Tuning a minibinder against tRNA(adenine(34)) deaminase

Our target is tRNA(adenine(34)) deaminase.

Target sequence: MTAAFAQASAAGQRGEVPVGAALMDAQGNLLAANGNRVIEQDNPLAHAEMLVLEAACQKYGSAFLRHTALAVTLEPCPLCAAAIGAFKIQALSFAAYDQKGGAVEHGPRLFSLNLPYPPLEIFGGIRERESTQMLKNFFERLRERQPSVRS

Starting minibinder sequence: MTKEEQIREIFEGFLRYTEAQAKRRFQRIIEDEDDLAALQALLLSGYKIASQVHKSARRNGASDADMDVLDGVVVGLEEAADERQAEVRRALAQ

The two are predicted to dock like this:
């Protein structure tokens, strides 16, 4: 989770929504880490999770990321939750819950559906307070300058 | 029991369990790649317990200040795991 939080902080400093992700192998090696880059890349799909998953898959020449653990500072949205399933991630840890945009414990609750995803362990609320406060501070600062949309 | 006493018992139980397991596992880790995998599995087991404690504490009305304590315990677990990984990797490199 530490690398994911470092990326979340860096994303906030870039003016992005402060969300970070990190992927680890079974030995604890960091395979990839990134933060939200929706504004930088002018791409609404450039979420931290998507950037990490695509980079790791491309770097290691595999369509699947078996035996890996993904850490994310915010509950994955429907797009990223589906990608996590498609890449066959073994474990997902996330910090803050997202009642409006999340798809793991909120919204469609994608992994509670009877879909043909491999088994996935899910650990929500991991350092939840730190992520919730970081997100709250970011959006409060934006309201003081100009309203912005969530990515 | 009062709500505050229930929350305290949950956190103390989590601390005792994670500390005891971490100490036992980290002290017995043999310096090879199988030990790195065992250390990673221990960290993920700690996340599983932390997630269960988080859900239980919130269901029982834990304050944001109480949940800040759980964050600190998780950070401590991660720091201990990172320190042990670095020790094992240094030993493997010799």
């Amino acid at each position: 989770m530490t690398a994911a939080f470092a990326q979340a902080s860096a994303a906030g400093q870039r003016g992005e929504v402060p969300v970070g992700a990190a992927l680890m192998d079974a030995q604890g090696n960091l395979l990839a880490a990134n933060g939200n880059r929706v504004i930088e890349q002018d791409n609404p799909l450039a979420h931290a999770e998507m950037l990490v998953l695509e980079a790791a898959c491309q770097k290691y020449g595999s369509a699947f990321l078996r035996h890996t653990a993904l850490a994310v500072t915010l509950e994955p949205c429907p797009l990223c939750a589906a990608a996590i399933g498609a890449f066959k991630i073994q474990a997902l840890s996330f910090a803050a819950y997202d009642q409006k945009g999340g798809a793991v414990e909120h919204g469609p609750r994608l992994f509670s559906l009877n879909l043909p995803y491999p088994p996935l362990e899910i650990f929500g609320g991991i350092r939840e307070r730190e992520s919730t406060q970081m997100l709250k501070n970011f959006f409060e600062r934006l309201r003081e300058r100009q309203p912005s949309v969530r990515s | 029991m009062t709500k505050e006493e229930q929350i305290r018992e949950i956190f103390e139980g989590f601390l005792r369990y994670t500390e005891a397991q971490a100490k036992r596992r980290f002290q017995r880790i043999i310096e090879d790649e199988d030990d790195l995998a065992a250390l990673q599995a221990l960290l993920l087991s700690g996340y599983k317990i932390a997630s269960q404690v988080h859900k239980s504490a919130r269901r029982n009305g834990a304050s944001d200040a109480d949940m800040d304590v759980l964050d600190g315990v998780v950070v401590g677990l991660e720091e201990a795991a990172d320190e042990r990984q670095a020790e094992v990797r240094r030993a493997l490199a010799q």

Nothing here is measured at the bench; every structure and every effect on binding is a model's prediction.

We begin with D71E, V75A and E78D. All three original residues touch the target's Arg127. Asp71 also hydrogen-bonds to the target backbone from Glu128 to Glu130, and Glu78 to that of Met1. Our model estimates that these mutations greatly diminish binding, so the start remains our working design. The mutant has no reliable placement on the target. Both acids keep their charge, which suggests that reach and packing matter too.

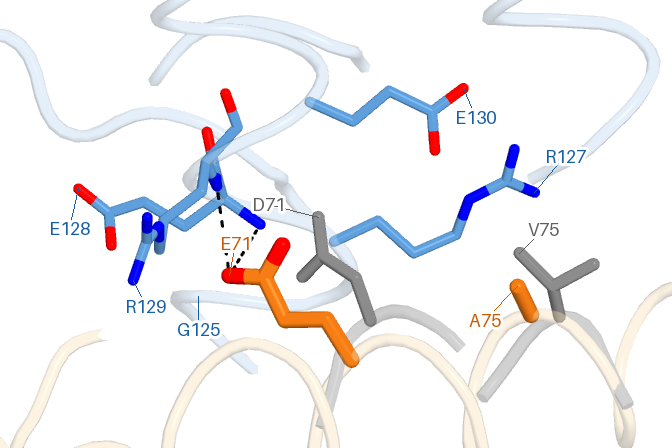
D71E and V75A near the target's Arg127 to Glu130, with old side chains gray, new ones orange and target residues blue. These views use one predicted model apiece and draw its polar contacts as dashes; the discussion ignores those that don't recur across predictions.

Now take L36E and L44Q, in the binder's third helix. Leu36 rests on the target's Gln27, and Leu44 on its Ala69. By the model's reckoning, this mutant is a much weaker binder than the working design. No convincing complex emerges. Long polar side chains may be costly to tuck in where the leucines sat, though either mutation could be responsible.

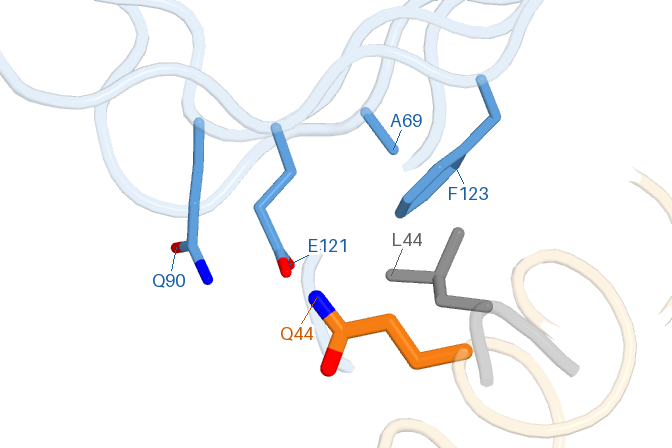
L44Q, overlaid on the earlier pose, near the target's Ala69 and Phe123.

Next come R58W, D64R and D71E. Arg58 forms a salt bridge with the target's Glu128, Asp64 forms one with its Arg129, and Asp71 holds the backbone there. With these mutations, the predicted interaction is severely undermined. We get no trustworthy structure, but tryptophan cannot form a salt bridge, and the new arginine would plausibly repel Arg129.

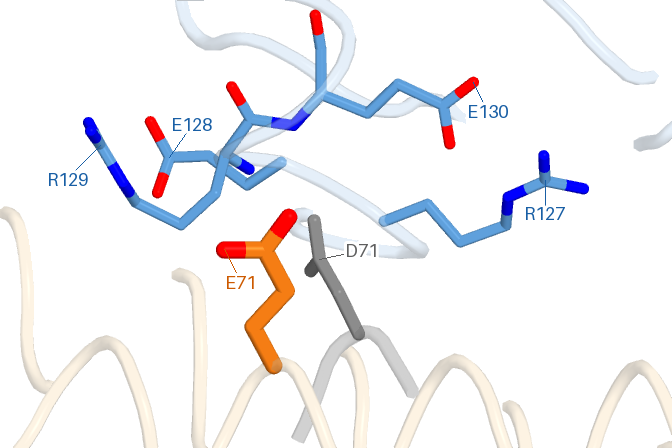
D71E, overlaid on the earlier pose, beside the target's Arg127 to Glu130.

Let's turn to K48L and H54T. Lys48 lies against the target's Phe123, while His54 touches its Tyr97 and Gly125 and hydrogen-bonds to its Glu128. The model estimates that the pair sharply reduces binding. Leu48 still meets Phe123, but Thr54 reaches only Gly125. Threonine is probably too small to fill the ring's place, although we cannot clear K48L.

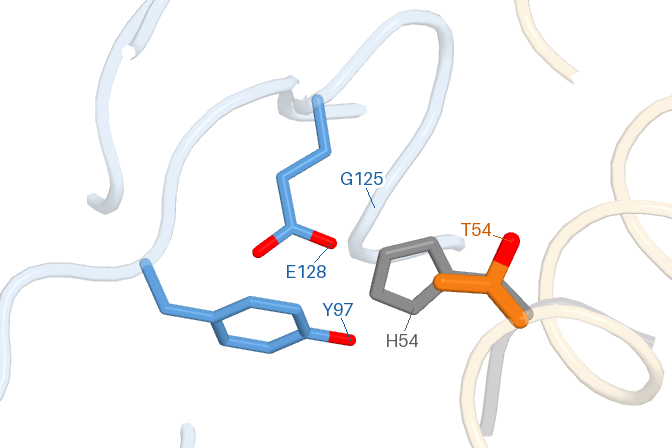
H54T with the target's Tyr97, Gly125 and Glu128.

D64H, D68Q and E78N replace three acids. Asp64 and Asp68 pair with the target's Arg129, and Glu78 with its Arg127. By the model's reckoning, this mutant binds far more weakly than the working design. Its position on the target is uncertain. The likely trouble is that both arginines lose charged partners at once.

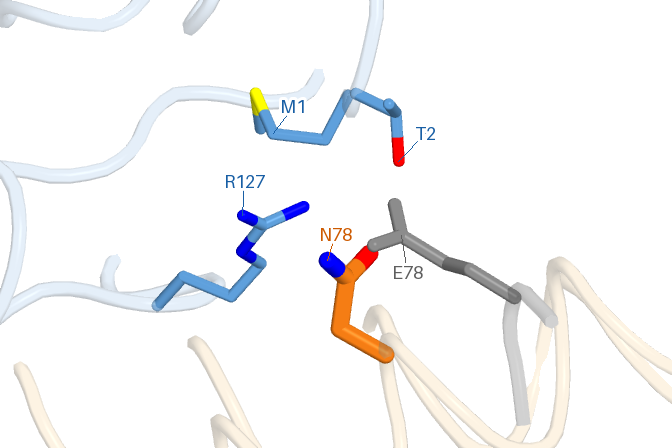
E78N, overlaid on the earlier pose, near the target's Met1, Thr2 and Arg127.

Consider E33Q, A37R and D71R. Glu33 and Ala37 only graze the target's loop around Gln27, whereas Asp71 sits between its Arg127 and Arg129. These mutations badly undermine the modelled interaction, and no dependable pose appears. I suspect position 71 most: arginine cannot accept backbone hydrogen bonds as aspartate does, and it brings positive charge to a positive patch.

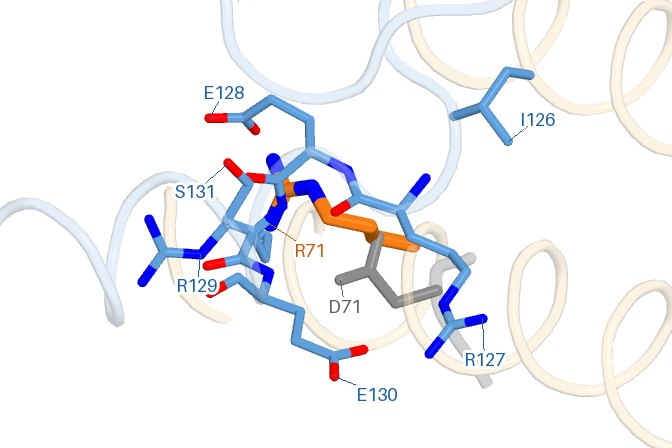
D71R, overlaid on the earlier pose, along the target's Ile126 to Ser131.

Now we have Q40T, Y47W and D68E. Gln40 contacts the target's Ala26 and Gly28, and Asp68 pairs with its Arg129. Tyr47 nestles against the target's Ser93, Phe123 and Ile126 and hydrogen-bonds to the backbone of its Met1. Our model estimates a steep loss of binding. It cannot place the mutant with confidence, so we can only guess that tryptophan is too bulky, or that the other mutations spoil the fit.

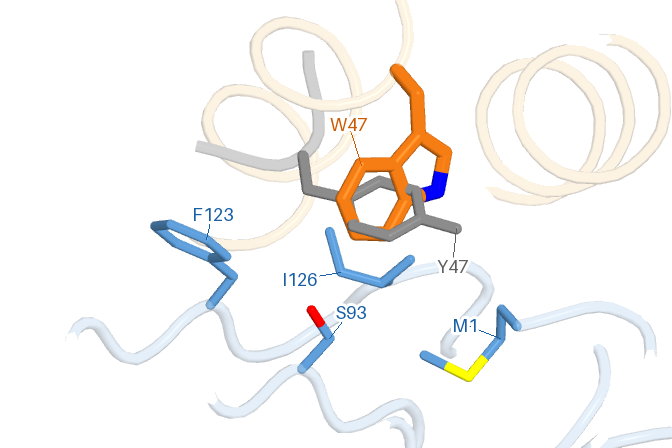
Y47W, overlaid on the earlier pose, among the target's Met1, Ser93, Phe123 and Ile126.

Y47L changes that same tyrosine, together with Q85E, where the glutamine merely brushes the target's Gln27 and Gly28. The model rates this mutant a far weaker binder than the working design, and leaves its placement unresolved. Since Gln85 makes so little contact, losing tyrosine's ring and hydroxyl is the likelier cause.

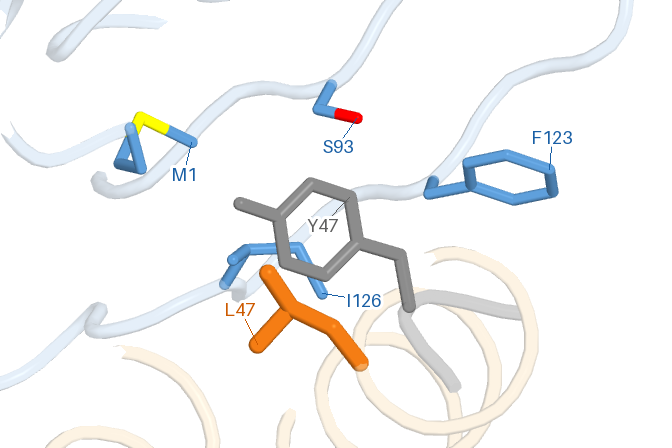
Y47L, overlaid on the earlier pose, among the target's Met1, Ser93, Phe123 and Ile126.

Next are L36I, Q40H and Y47I. Leu36 and Gln40 cover the target's loop from Ala26 to Gly28, and Tyr47 spans from its Phe123 to its Met1. With these mutations, the predicted interaction is heavily undermined, and the complex is poorly defined. Isoleucine presumably cannot span that gap, and branching near the backbone may also strain the helix.

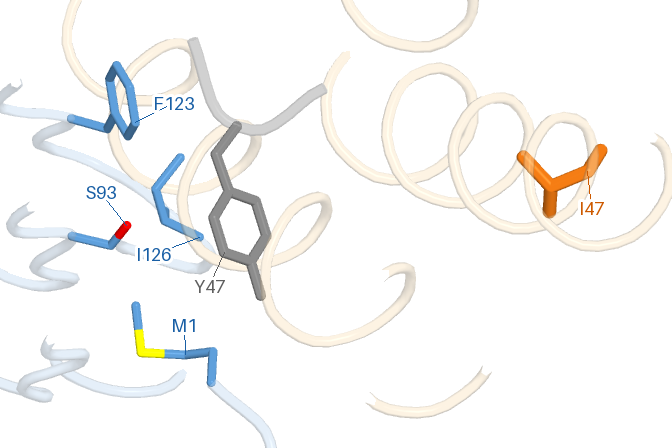
Y47I, overlaid on the earlier pose, among the target's Met1, Ser93, Phe123 and Ile126.

Now try L44T and D64M. Leu44 leans on the target's Ala69, and Asp64 has its salt bridge to the target's Arg129. Our model estimates that this pair greatly boosts binding, and it becomes the working design. Thr44 lies against the target's Phe123 instead of Ala69, and Gln40 gains contact with its Gln27. Met64 still touches Arg129, without the charge pairing. Perhaps threonine, more compact than leucine or glutamine, lets the helix settle better, but this mutant alone cannot assign the credit.

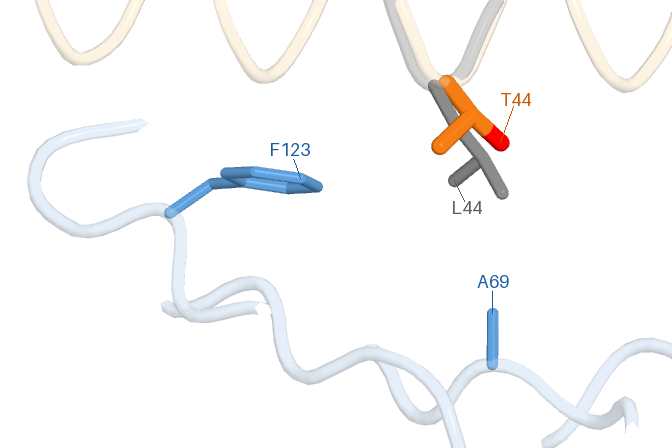
L44T with the target's Ala69 and Phe123.

From there we make Q21E, D34T and M64D. Gln21 and Asp34 have no lasting contact with the target, and Met64 lies along its Arg129. By the model's reckoning, this mutant is a stronger binder than the working design, so all three mutations carry forward. Asp64 recovers its salt bridge and the binder's His54 hydrogen-bonds to the target's Glu128, while Glu21 and Thr34 stay clear of the target. The charge pairing may help, though indirect effects are possible. The earlier gain survives without methionine, which points toward Thr44 as its source.

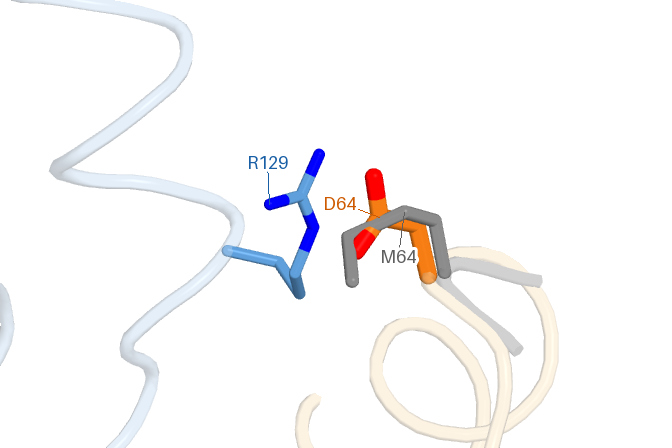
M64D beside the target's Arg129.

Next, A37Y and K55V. Ala37 skims the target's Ala26 and Gln27, and Lys55 forms a salt bridge with its Glu105. The predicted interaction is essentially undisturbed, and we keep the working design. Tyr37 settles onto the loop, but Val55 gives up the salt bridge and just grazes the target's Tyr97, and His54 loses its hydrogen bond. Either gains and losses cancel, or these contacts matter little.

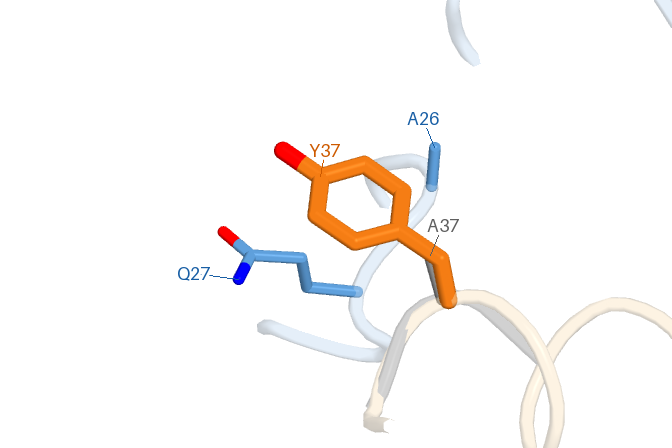
A37Y with the target's Ala26 and Gln27.

Take L36Y and Y47F. Leu36 sits on the target's Gln27, while Tyr47 touches its Phe123 and Ile126 and bonds to its Met1 backbone. Our model estimates that these mutations diminish binding. Both new rings keep the packing, but Phe47 has no hydroxyl for Met1, and the binder's Arg89 loses its hydrogen bond to the Gln27 backbone. Either missing bond could explain the decline.

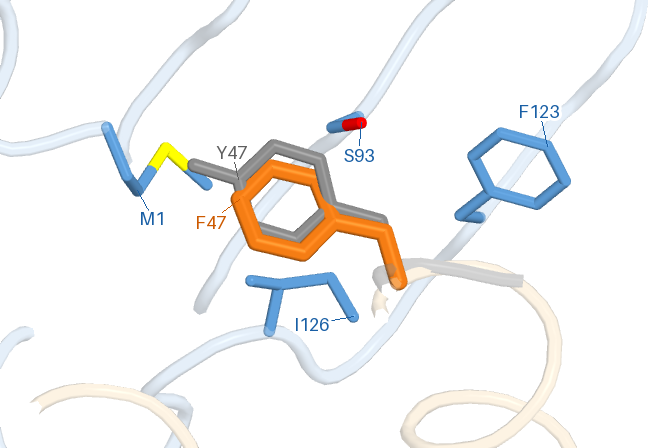
Y47F among the target's Met1, Ser93, Phe123 and Ile126.

Then we have Q40E, Y47M and E78N. Gln40 covers the target's Ala26 to Gly28. Tyr47 and Glu78 both hold its Met1 backbone, and Glu78 also pairs with its Arg127. By the model's reckoning, this mutant is a weaker binder than the working design. Glu40 keeps the loop contacts, Met47 retains only the target's Ile126, and Asn78 offers Arg127 a neutral hydrogen bond. Releasing Met1 and Phe123 and losing the salt bridge probably outweigh a new bond from the binder's Asp82 to the target's Thr2.

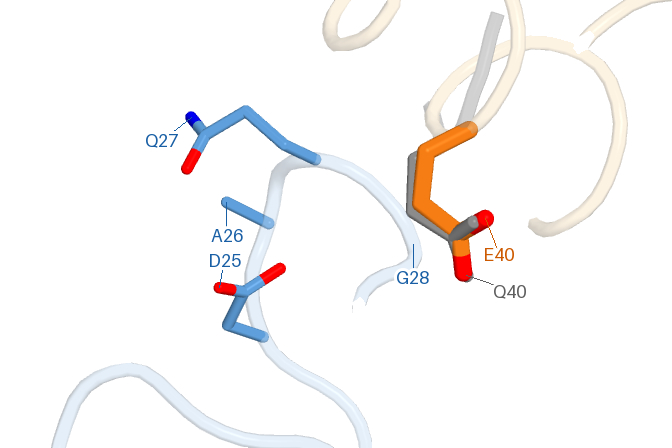
Q40E beside the target's Asp25 to Gly28.

Now D64L and Q85R. Asp64 pairs with the target's Arg129, and Gln85 lies at the fringe of its Gln27 and Gly28. These mutations leave the modelled interaction about as strong as before, and we do not adopt them. Leu64 still rests on Arg129, Arg85 reaches the target's Gly28, and the binder's Arg58 loses its salt bridge to Glu128. Like methionine earlier, leucine suggests that packing can stand in for charge here, perhaps because the binder's Asp68 still pairs with Arg129.

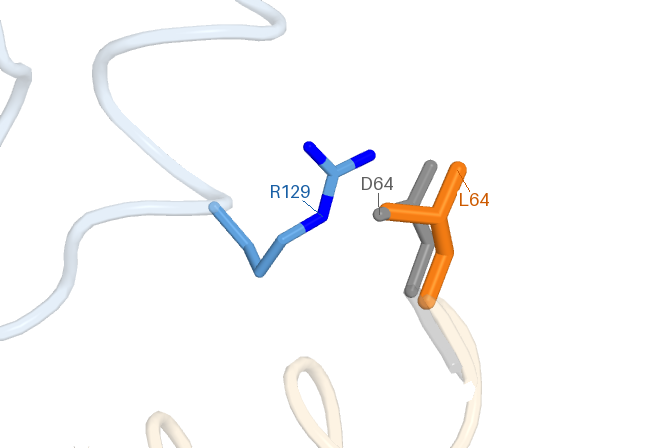
D64L beside the target's Arg129.

Consider Q40K, D64N and E78P. Gln40 lies across the target's Ala26 to Gly28, Asp64 pairs with its Arg129, and Glu78 links its Arg127 and Met1. Our model estimates that binding falls steeply. Lys40 loses Gln27, Asn64 keeps only packing, Pro78 makes no lasting contact, and the binder's Tyr47 lets go of Met1. Proline is my main suspect, since it removes the acid and probably distorts the binder's fourth helix.

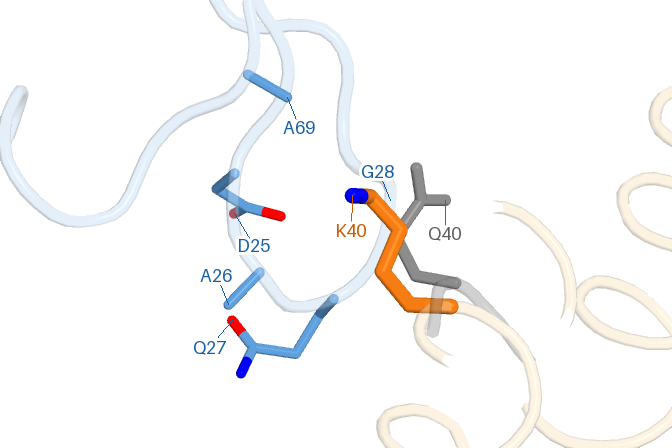
Q40K near the target's Asp25 to Gly28 and Ala69.

Now L36Y is paired with R89L. Leu36 touches the target's Gln27, and Arg89 hydrogen-bonds to its Asn29 and the backbone of Gln27 and Gly28. The model judges this mutant a weaker binder than the working design. Tyr36 adds a hydrogen bond to Asn29, but Leu89 loses hold of the loop, and the binder's Glu78 no longer bonds to the target's Met1. Losing arginine's hydrogen bonds is a likely cause, although L36Y appears in both this and an earlier setback and may contribute.

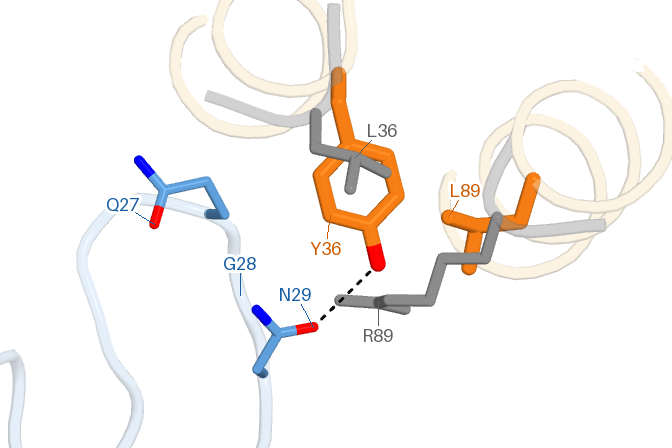
L36Y and R89L with the target's Gln27, Gly28 and Asn29.

The best design overall therefore differs from the start by Q21E, D34T and L44T. It has a confidently modelled interface and is predicted to bind far better.

Its sequence is: MTKEEQIREIFEGFLRYTEAEAKRRFQRIIEDETDLAALQALLTSGYKIASQVHKSARRNGASDADMDVLDGVVVGLEEAADERQAEVRRALAQ

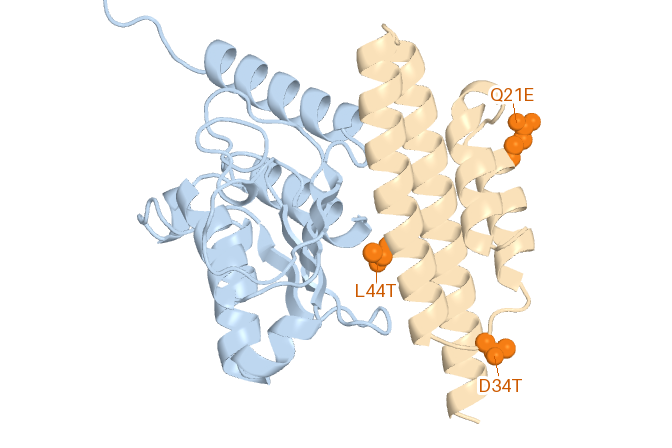
The final complex, with the target pale blue, the binder pale orange and side chains that differ from the start as orange spheres.

So what does this target want? Remembering that these mutations all came in groups, the predictions favor a binder that covers the target's Phe123 to Glu130. That means a compact threonine at binder position 44 against Phe123, tyrosine at 47 with its hydroxyl reaching Met1, and histidine at 54 beside Gly125 and Glu128. They favor acids of the right length facing the target's Arg127 and Arg129: aspartate at 68 and 71, and glutamate at 78. At the target's Ala26 to Asn29 loop, they favor keeping the binder's Leu36, Gln40 and Arg89.

Binder position 64 accepts aspartate or a hydrophobic side chain, and 37, 55 and 85 appear to have some latitude. The predictions argue against positive charge at 64 or 71, stripping several acids at once, replacing Tyr47, and putting proline in the helix at 78.